# Nanobody designs against a Sphingobacterium DUF4905 domain-containing protein

Target sequence: MANQIISKAFNALFTYPIWRIEVDATHRLIAIETRNPDDTFPYFNVITFEGDQVLRDFRGISKEWVLAGIQCQKLVLKKISSHSPSDAGIQVVDCYDPTQQETWFNYIFLGMADQRIILRPKMIEDGLQQFLNLNTMTMEAKNDRSVKPFDSSIVYPVIYNGKIPQFLADFTMDDEVWINVLNDYFIWAFYEKTNNNHFQIRIVRSTKDELLESAVVVSQLSLKFFSIYFMVGKQIFLLTDNKREFVSYLV

Starting nanobody (the binder; both chains numbered sequentially): QVQLQESGGGLVQAGGSLRLSCAASGRTFSIKIMGWFRQAPGKEREFVAAILLRNGRTNYADSVKGRFTISRDNAKNTVYLQMNSLKPEDTAVYYCAANDYVLLLIGFYYWGQGTQVTVSS

Here is the predicted structure of the unmutated complex.
Amino acid sequence: MANQIISKAFNALFTYPIWRIEVDATHRLIAIETRNPDDTFPYFNVITFEGDQVLRDFRGISKEWVLAGIQCQKLVLKKISSHSPSDAGIQVVDCYDPTQQETWFNYIFLGMADQRIILRPKMIEDGLQQFLNLNTMTMEAKNDRSVKPFDSSIVYPVIYNGKIPQFLADFTMDDEVWINVLNDYFIWAFYEKTNNNHFQIRIVRSTKDELLESAVVVSQLSLKFFSIYFMVGKQIFLLTDNKREFVSYLV
Amino acid sequence: QVQLQESGGGLVQAGGSLRLSCAASGRTFSIKIMGWFRQAPGKEREFVAAILLRNGRTNYADSVKGRFTISRDNAKNTVYLQMNSLKPEDTAVYYCAANDYVLLLIGFYYWGQGTQVTVSS
């Protein structure tokens, strides 16, 4: 029991299916876009890395609003449109007090930098890019060389292309095997086919030569995901088949 | 904003082949995944295939696995769906979809207008 590291951190259930996930690793917050399947209307959620609800079902301005990011304890939303030449619209919402919010309909979201939104005015097609400082909520010229690129701290496992180690030989892996390294251990992940076209996800922790621990972390999947999990620090995050549950394990 | 235009649909006999194309235009540098969905009359839209643009990794619905192949040409911002061994049940409007997010195979934000594929027996 002292070496049981693979343990469930949380299982969070959302009102609607999950569409997008963004992470603030510094403040240990996760932003989650969900949409009502009946009308595709967006609702935004924020939870801690422990699964505690910080913001629940924050209603989007319209169907065209999507999750753009989360930083500095602020939820960042952007407008996209399939019916307009312009994707202008940015909303920033304090995660802990959503009444503290601001919306700009005249700026186009271009991306995230460290503690900043990169944006430009919609009226100037190739206009100068600016920053919105997420700590001060003020606009800045995008010429400050001290501003670092955004680092999500998200780590994805990679597909293992080598010879499968013997300690994994007894598993019924379906398709590729994924690998990551954490604290001198290897973290393996793969799908296992179960009866009747369902899959489960197994995580294996090992040394170079020896299996240490194995756990099934998600079961009853009818589909495989492109990314079998994502990781921040020692914590992995996964979806379940209904796409309304967000599951996390410490590894 | 991103615009998607499908082409290559048409009428084909059962057992035949057809190749669909989807060209992306506009702000395509942010697109990370493209895919195909289909909708038969009176049915819900269903997933067919998707491809990650960065590394070419693919995913297929079980109903088309082994018969359909998705591929990409990043220089042309175009993806293709090669459909072999076509069956009458493959008859549908085929839609191209795209997203600037790759974590999950859910929730595509950009859609084409669709192209009709009809497989006659």
């Amino acid at each position: 029991m002292a070496n049981q590291i693979i343990s469930k951190a949380f299982n969070a259930l959302f009102t609607y299916p999950i569409w997008r996930i963004e992470v603030d690793a510094t403040h240990r917050l996760i932003a989650i876009e969900t949409r009502n399947p009946d009308d595709t209307f967006p609702y935004f959620n924020v939870i801690t890395f422990e699964g505690d609800q910080v913001l629940r079902d924050f209603r989007g301005i319209s169907k065209e609003w999507v999750l753009a990011g989360i930083q500095c304890q602020k939820l960042v939303l952007k407008k996209i449109s399939s019916h307009s030449p312009s994707d202008a619209g940015i909303q920033v919402v304090d995660c802990y007090d959503p009444t503290q919010q601001e919306t700009w309909f005249n700026y186009i979201f271009l991306g995230m930098a460290d503690q900043r939104i990169i944006l430009r005015p919609k009226m100037i097609e190739d206009g100068l890019q600016q920053f919105l400082n997420l700590n001060t909520m003020t606009m800045e010229a995008k010429n400050d060389r001290s501003v670092k690129p955004f680092d999500s701290s998200i780590v994805y496992p990679v597909i293992y292309n080598g010879k499968i180690p013997q300690f994994l030989a007894d598993f019924t892996m379906d398709d590729e095997v994924w690998i990551n390294v954490l604290n001198d251990y290897f973290i393996w992940a793969f799908y296992e086919k179960t009866n009747n076209n369902h899959f489960q996800i197994r995580i294996v922790r090992s040394t170079k030569d020896e299996l240490l621990e194995s756990a099934v972390v998600v079961s009853q999947l009818s589909l495989k995901f492109f990314s079998i999990y994502f990781m921040v620090g020692k914590q992995i995050f996964l979806l379940t088949d209904n796409k309304r549950e967000f599951v996390s394990y410490l590894v | 904003q991103v615009q998607l235009q499908e082409s290559g649909g048409g009428l084909v006999q059962a057992g035949g082949s057809l190749r669909l194309s989807c060209a992306a235009s506009g702000r395509t540098f942010s697109i990370k995944i493209m895919g195909w969905f289909r909708q038969a009359p009176g049915k819900e839209r269903e997933f067919v295939a998707a491809i990650l643009l960065r590394n070419g990794r693919t995913n297929y619905a079980d109903s088309v696995k082994g018969r359909f192949t998705i591929s990409r040409d990043n220089a042309k911002n175009t993806v293709y769906l090669q459909m072999n061994s076509l069956k009458p049940e493959d008859t549908a409007v085929y839609y191209c979809a795209a997203n600037d997010y790759v974590l999950l195979l859910i929730g595509f934000y950009y859609w084409g207008q669709g192209t009709q594929v009809t497989v006659s027996s």

All structures and changes in binding were predicted computationally, and none was confirmed by measurement.

## 1. L105E

Binder L105, in CDR3, lay against target F226. After L105E, the binder was predicted to hold the target about as tightly as the incumbent, which was the starting design. The glutamate still touched F226, suggesting that this contact did not require leucine. The replacement was not kept.

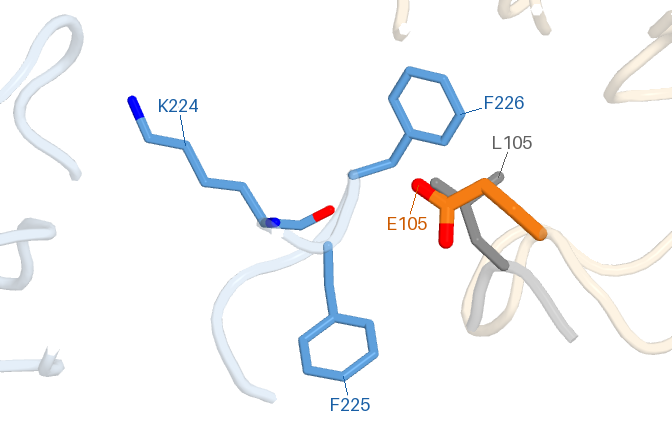
L105E near target K224, F225 and F226, with the old side chain gray, the new one orange and target residues blue. In every panel, a dashed line is a polar contact in that particular model; only those that persist from model to model count as bonds in the text.

## 2. L104Y and F108W

In the binder's CDR3, L104 contacted target I18 and L239, while F108 only grazed target W19. Together, the replacements seemed not to matter for predicted binding, and neither was retained. Y104 met target F225, S227, F230 and L239 and hydrogen-bonded to the L239 backbone, while W108 stayed peripheral. The tyrosine may simply have exchanged one adequate hydrophobic fit for another.

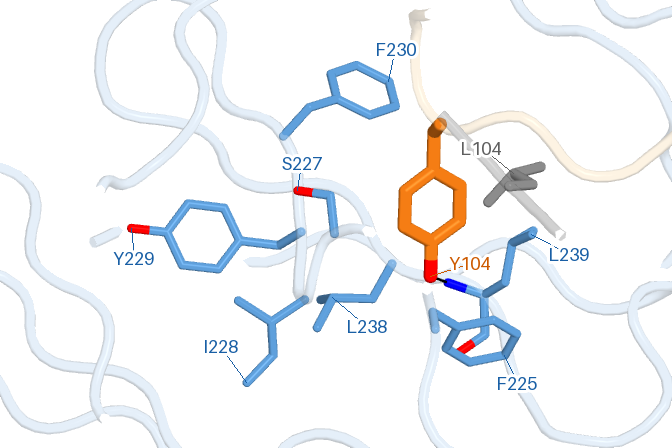
L104Y among target F225, S227, F230 and L239.

## 3. I106M

Binder I106, in CDR3, rested against target K243. Against the incumbent, I106M was computed to be equivalent and was set aside. Methionine lost that contact and only brushed target I18 and W19, so packing against K243 probably contributed little in this pose.

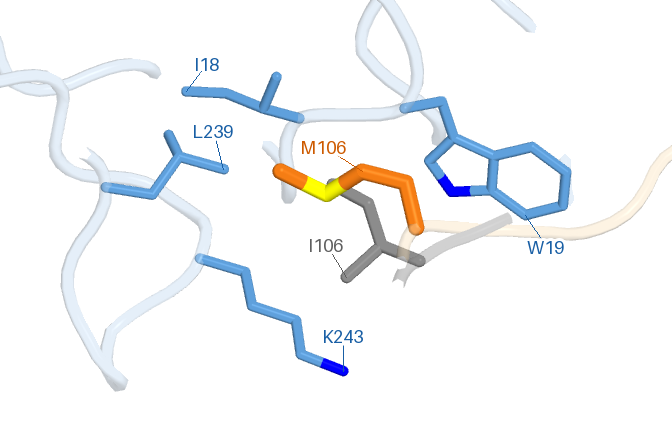
I106M near target I18, W19, L239 and K243.

## 4. A50V and I106K

Binder A50, in CDR2, touched target F226, and binder I106 adjoined target K243. With both replacements, the modelled binder held the target far more loosely than the incumbent, which stayed in place. V50 maintained the F226 contact, but K106 brought a positive charge close to K243. Repulsion was a plausible cause, although crowding by the larger valine could not be excluded.

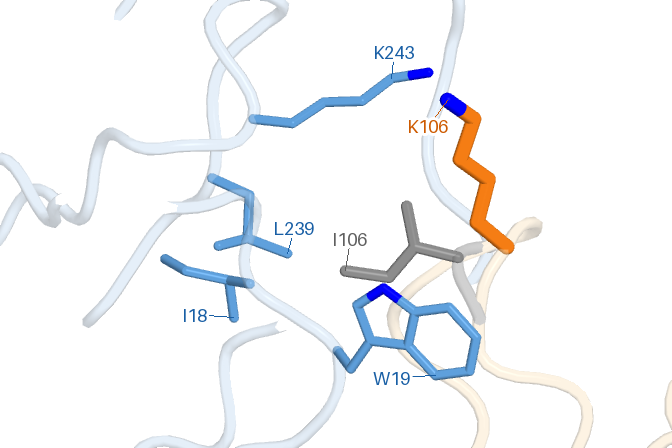
I106K near target I18, W19, L239 and K243.

## 5. T58D and F108Y

Binder T58, in CDR2, and F108 made only glancing contact with target F226 and W19, respectively. The pair appeared to have no bearing on predicted binding and was not adopted. Both new side chains remained marginal to the interface, which probably explained their tolerance.

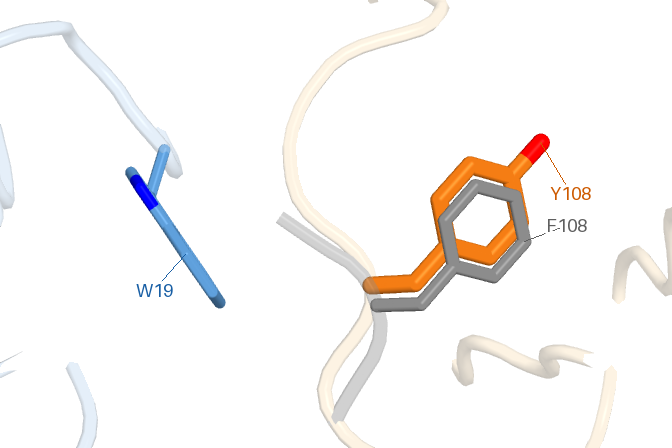
F108Y beside target W19.

## 6. L103G

Binder L103, in CDR3, lay against target I21 and F230. Compared with the incumbent, L103G was predicted to bind more strongly, and it became the new incumbent.

Glycine made little contact itself, but its neighbors rearranged. Binder V102 met target F226, and binder L104 gained a backbone-to-backbone hydrogen bond with F226 and contact with target S227. Losses included the salt bridge from binder R57 to target E176. Removing the side chain probably gave CDR3 the room or flexibility to settle against the target loop carrying F226.

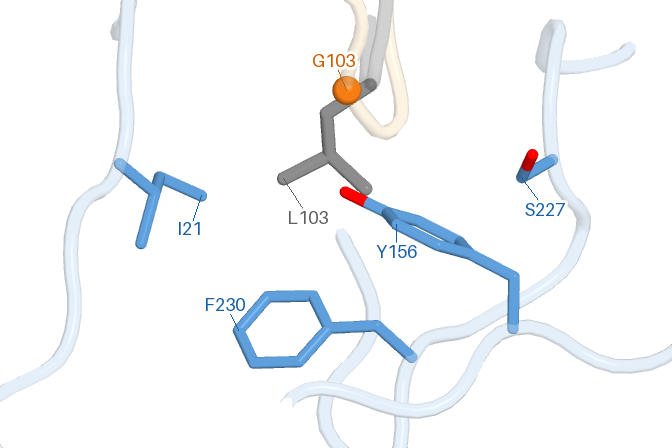
L103G near target I21, Y156, S227 and F230.

## 7. V102S and L105G

In the incumbent's CDR3, V102 touched target F226, and L105 contacted target F225, L239 and K243. After both replacements, the binder was expected to hold the target more tightly than the incumbent, and both were carried forward.

The pose shifted. S102 made a backbone hydrogen bond with target S227, while G105 had little contact. Binder L104 lost its hydrogen bond to F226, but CDR2 regained its links from R57 to target E176 and from N59 to the target K224 backbone. A less bulky CDR3 may have let both loops seat together, though the two replacements could not be credited separately.

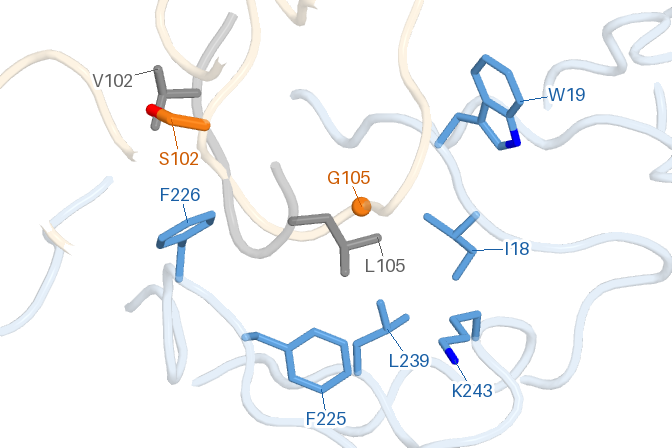
L105G and V102S with target F225, F226, L239 and K243.

## 8. R57K and Y101F

Binder R57 formed a salt bridge with target E176, touched I159, W178 and F226, and hydrogen-bonded to the F226 backbone. Binder Y101, in CDR3, lay along target R20 and hydrogen-bonded to the I21 backbone. The replacements seemed to hurt predicted binding and were dropped.

K57 preserved the salt bridge and F101 the R20 contact, but both hydrogen bonds disappeared. Arginine's guanidinium and tyrosine's hydroxyl may have supplied bonds that these conservative replacements could not, outweighing new backbone pairing with target W19.

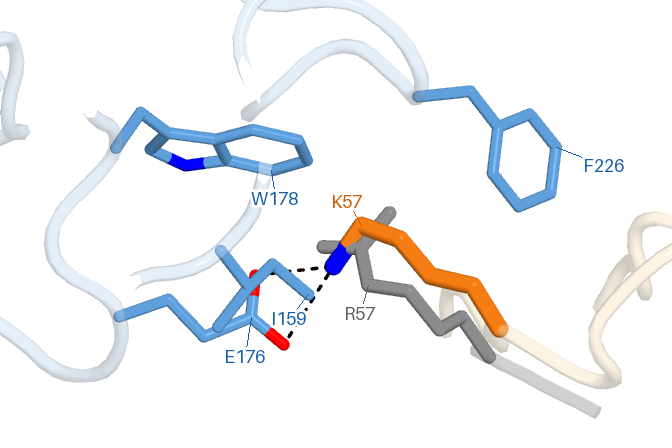
R57K with target I159, E176, W178 and F226.

## 9. L104D and I106V

Binder L104 now sat among target I21, S227, F230 and L238. Binder I106 touched target K243 and paired with the I18 backbone. Relative to the incumbent, this design was computed to bind more weakly and was discarded.

V106 retained both interactions. D104 hydrogen-bonded to the target backbone at F226 and S227 but left the hydrophobic patch, and binder S102 lost its bond to S227. The loss of nonpolar burial was a likely cost, though I106V may have contributed.

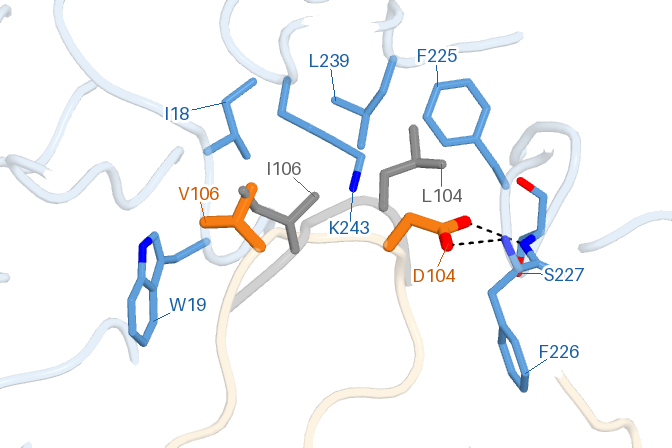
L104D and I106V with target I18, F226, S227 and K243.

## 10. Y101N and G103P

Binder Y101 engaged target R20 and I21, while G103 only skimmed target Y156 and S227. After these replacements, the predicted hold on the target was far looser than the incumbent's, and neither was kept.

N101 made a backbone hydrogen bond with R20, and P103 contacted target I21, Y156 and F230. However, binder S102 lost its bond to S227, and binder L104 left target L238. Proline's rigidity may have distorted the loop, the missing aromatic ring may have mattered, or both.

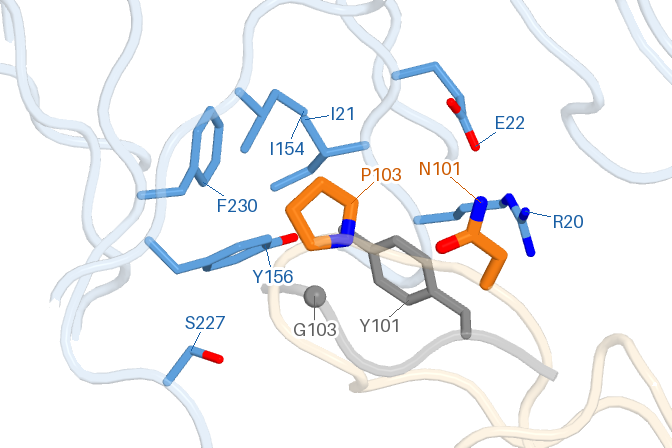
G103P and Y101N with target R20, I21, Y156 and F230.

## 11. G103Q

Binder G103 again began with only faint contact to target Y156 and S227. G103Q alone seemed to hurt predicted binding greatly, so glycine stayed. Glutamine reached Y156, but binder S102 and L104 lost their interactions with S227, and binder I106 lost its backbone bond to target I18. Taken with the leucine and proline designs, this suggested that a side chain here disturbed the loop's fit even while making contacts of its own.

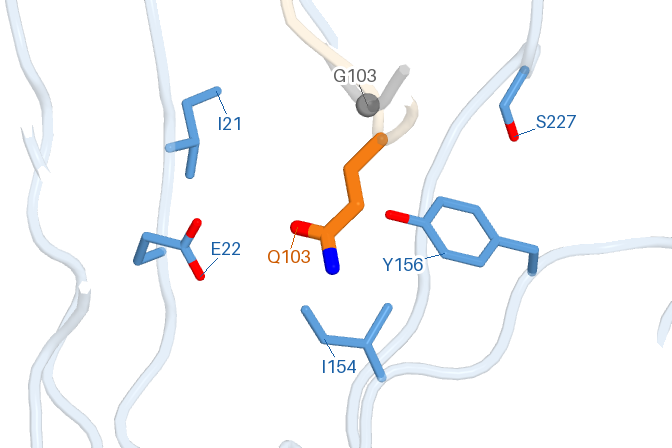
G103Q near target I21, Y156 and S227.

## 12. L52P and G107D

Binder L52, in CDR2, rested on target F226, and G107, in CDR3, grazed target W19. Against the incumbent, the pair gave weaker predicted binding and was not retained.

D107 touched W19 and formed a salt bridge with target K243. P52, however, had no persistent contact, binder R57 left target W178, and binder N59 lost its bond to target K224. Disruption of CDR2 may have outweighed the new charge pair, but neither replacement was tested alone.

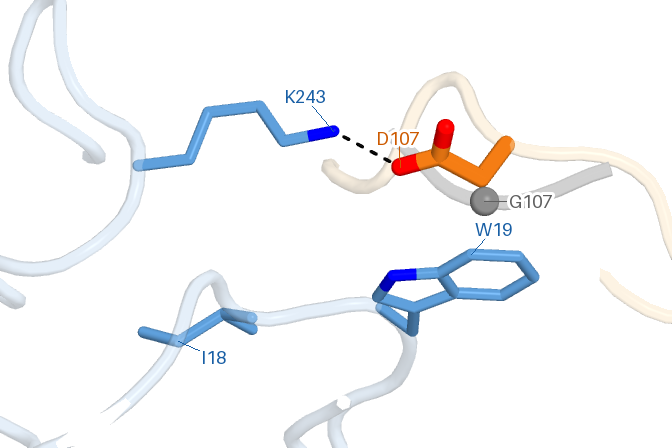
G107D with target I18, W19 and K243.

## 13. Y101R and G107V

Binder Y101 lay along target R20 and bonded to the I21 backbone, while G107 sat at the edge of target W19. With both replacements, the binder was predicted to hold the target far more loosely, and the incumbent stood. No reliable pose emerged, so new contacts could not be assigned. Repulsion between binder R101 and target R20, or crowding by valine near W19, remained conjecture.

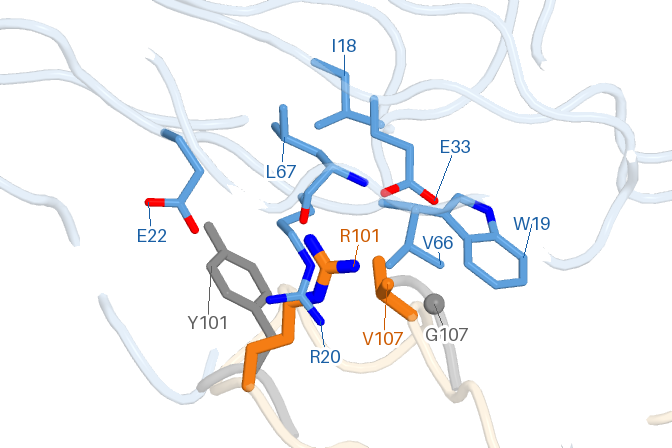
Y101R and G107V, laid onto the incumbent's pose, near target W19, R20 and E22.

## 14. N99T and F108Y

In the binder's CDR3, N99 and F108 made only slight contact with target R20 and W19, respectively. The replacements seemed to help predicted binding, and this design became the incumbent.

T99 had no lasting target contact, and Y108 remained peripheral, so their own contacts did not explain the gain. Elsewhere, binder I106 met W19, binder G107 paired with the W19 backbone, and framework F47 reached target L223, while binder L104 left target I21. An indirect effect on loop shape was possible. F108Y had appeared in the neutral design 5, but on a different background, so credit remained unassigned.

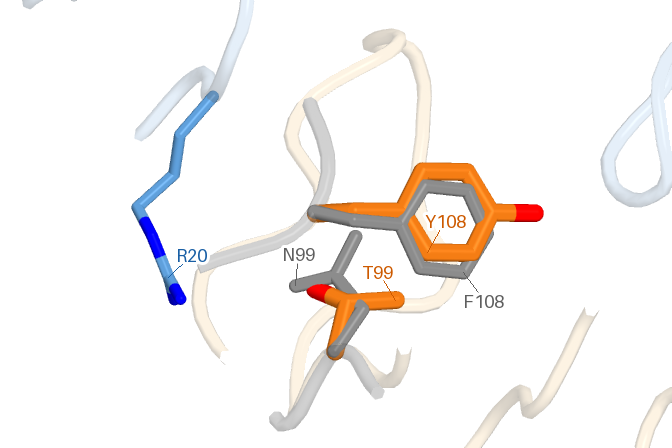
F108Y and N99T near target R20.

## 15. L104F and I106V

Binder L104 contacted target S227, F230, F237 and L238. Binder I106 touched target W19 and K243 and paired with the I18 backbone. Compared with the incumbent, the design was modelled as a weaker binder and was not kept.

F104 spread across the hydrophobic patch, reaching target I21, Y229, L239 and F246, and V106 paired with the W19 backbone instead. Meanwhile, binder L52 left target F226 and binder S102 lost its bond to S227. The larger ring may have displaced its neighbors, although I106V, shared with design 9, could have caused both declines.

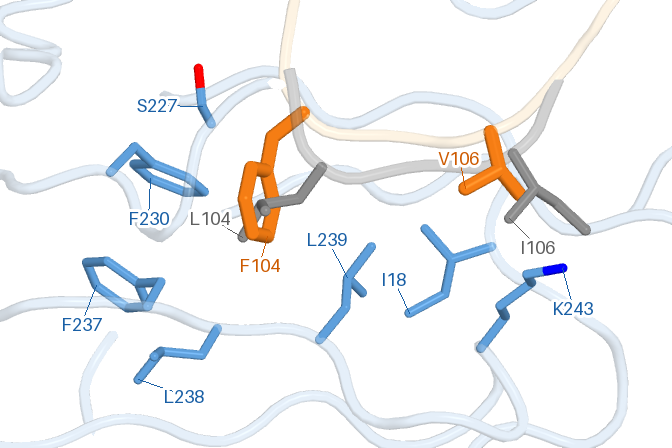
L104F and I106V with target I18, F230, F237, L238 and K243.

## Final design and target preferences

Design 14 was the best overall, carrying N99T, V102S, L103G, L105G and F108Y. It was predicted to bind far more strongly than the starting design, with a confidently modelled interface.

Final sequence: QVQLQESGGGLVQAGGSLRLSCAASGRTFSIKIMGWFRQAPGKEREFVAAILLRNGRTNYADSVKGRFTISRDNAKNTVYLQMNSLKPEDTAVYYCAATDYSGLGIGYYYWGQGTQVTVSS

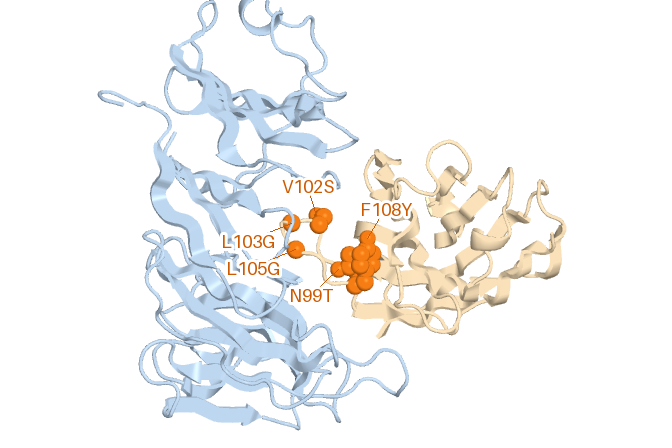
The whole final complex, with the side chains that differ from the start shown as spheres.

The predictions favored a binder that surrounded target F226 with I33, A50, L52, R57 and N59. Arginine at binder position 57 combined a salt bridge to target E176 with a backbone hydrogen bond. Around target R20, the favored binder residues were acidic D100, Y101 with its hydroxyl, and Y109, which also bonded to target E33.

In the rest of CDR3, the clearest predicted preference was for glycine at 103. Serine at 102 and glycine at 105 were favored as a pair. Leucine at 104 suited the hydrophobic patch around target F230, F237 and L238, while I106 and G107 paired with the target backbone at I18 and W19. Binder position 108 tolerated different aromatic rings.

The predictions argued against a side chain at binder position 103 and, less certainly because the replacements came in pairs, against positive charge near target K243 or R20, proline at binder 52, aspartate or phenylalanine at 104, valine at 106 and side chains at 107. Added contacts at one residue often came at the expense of its neighbors' fit.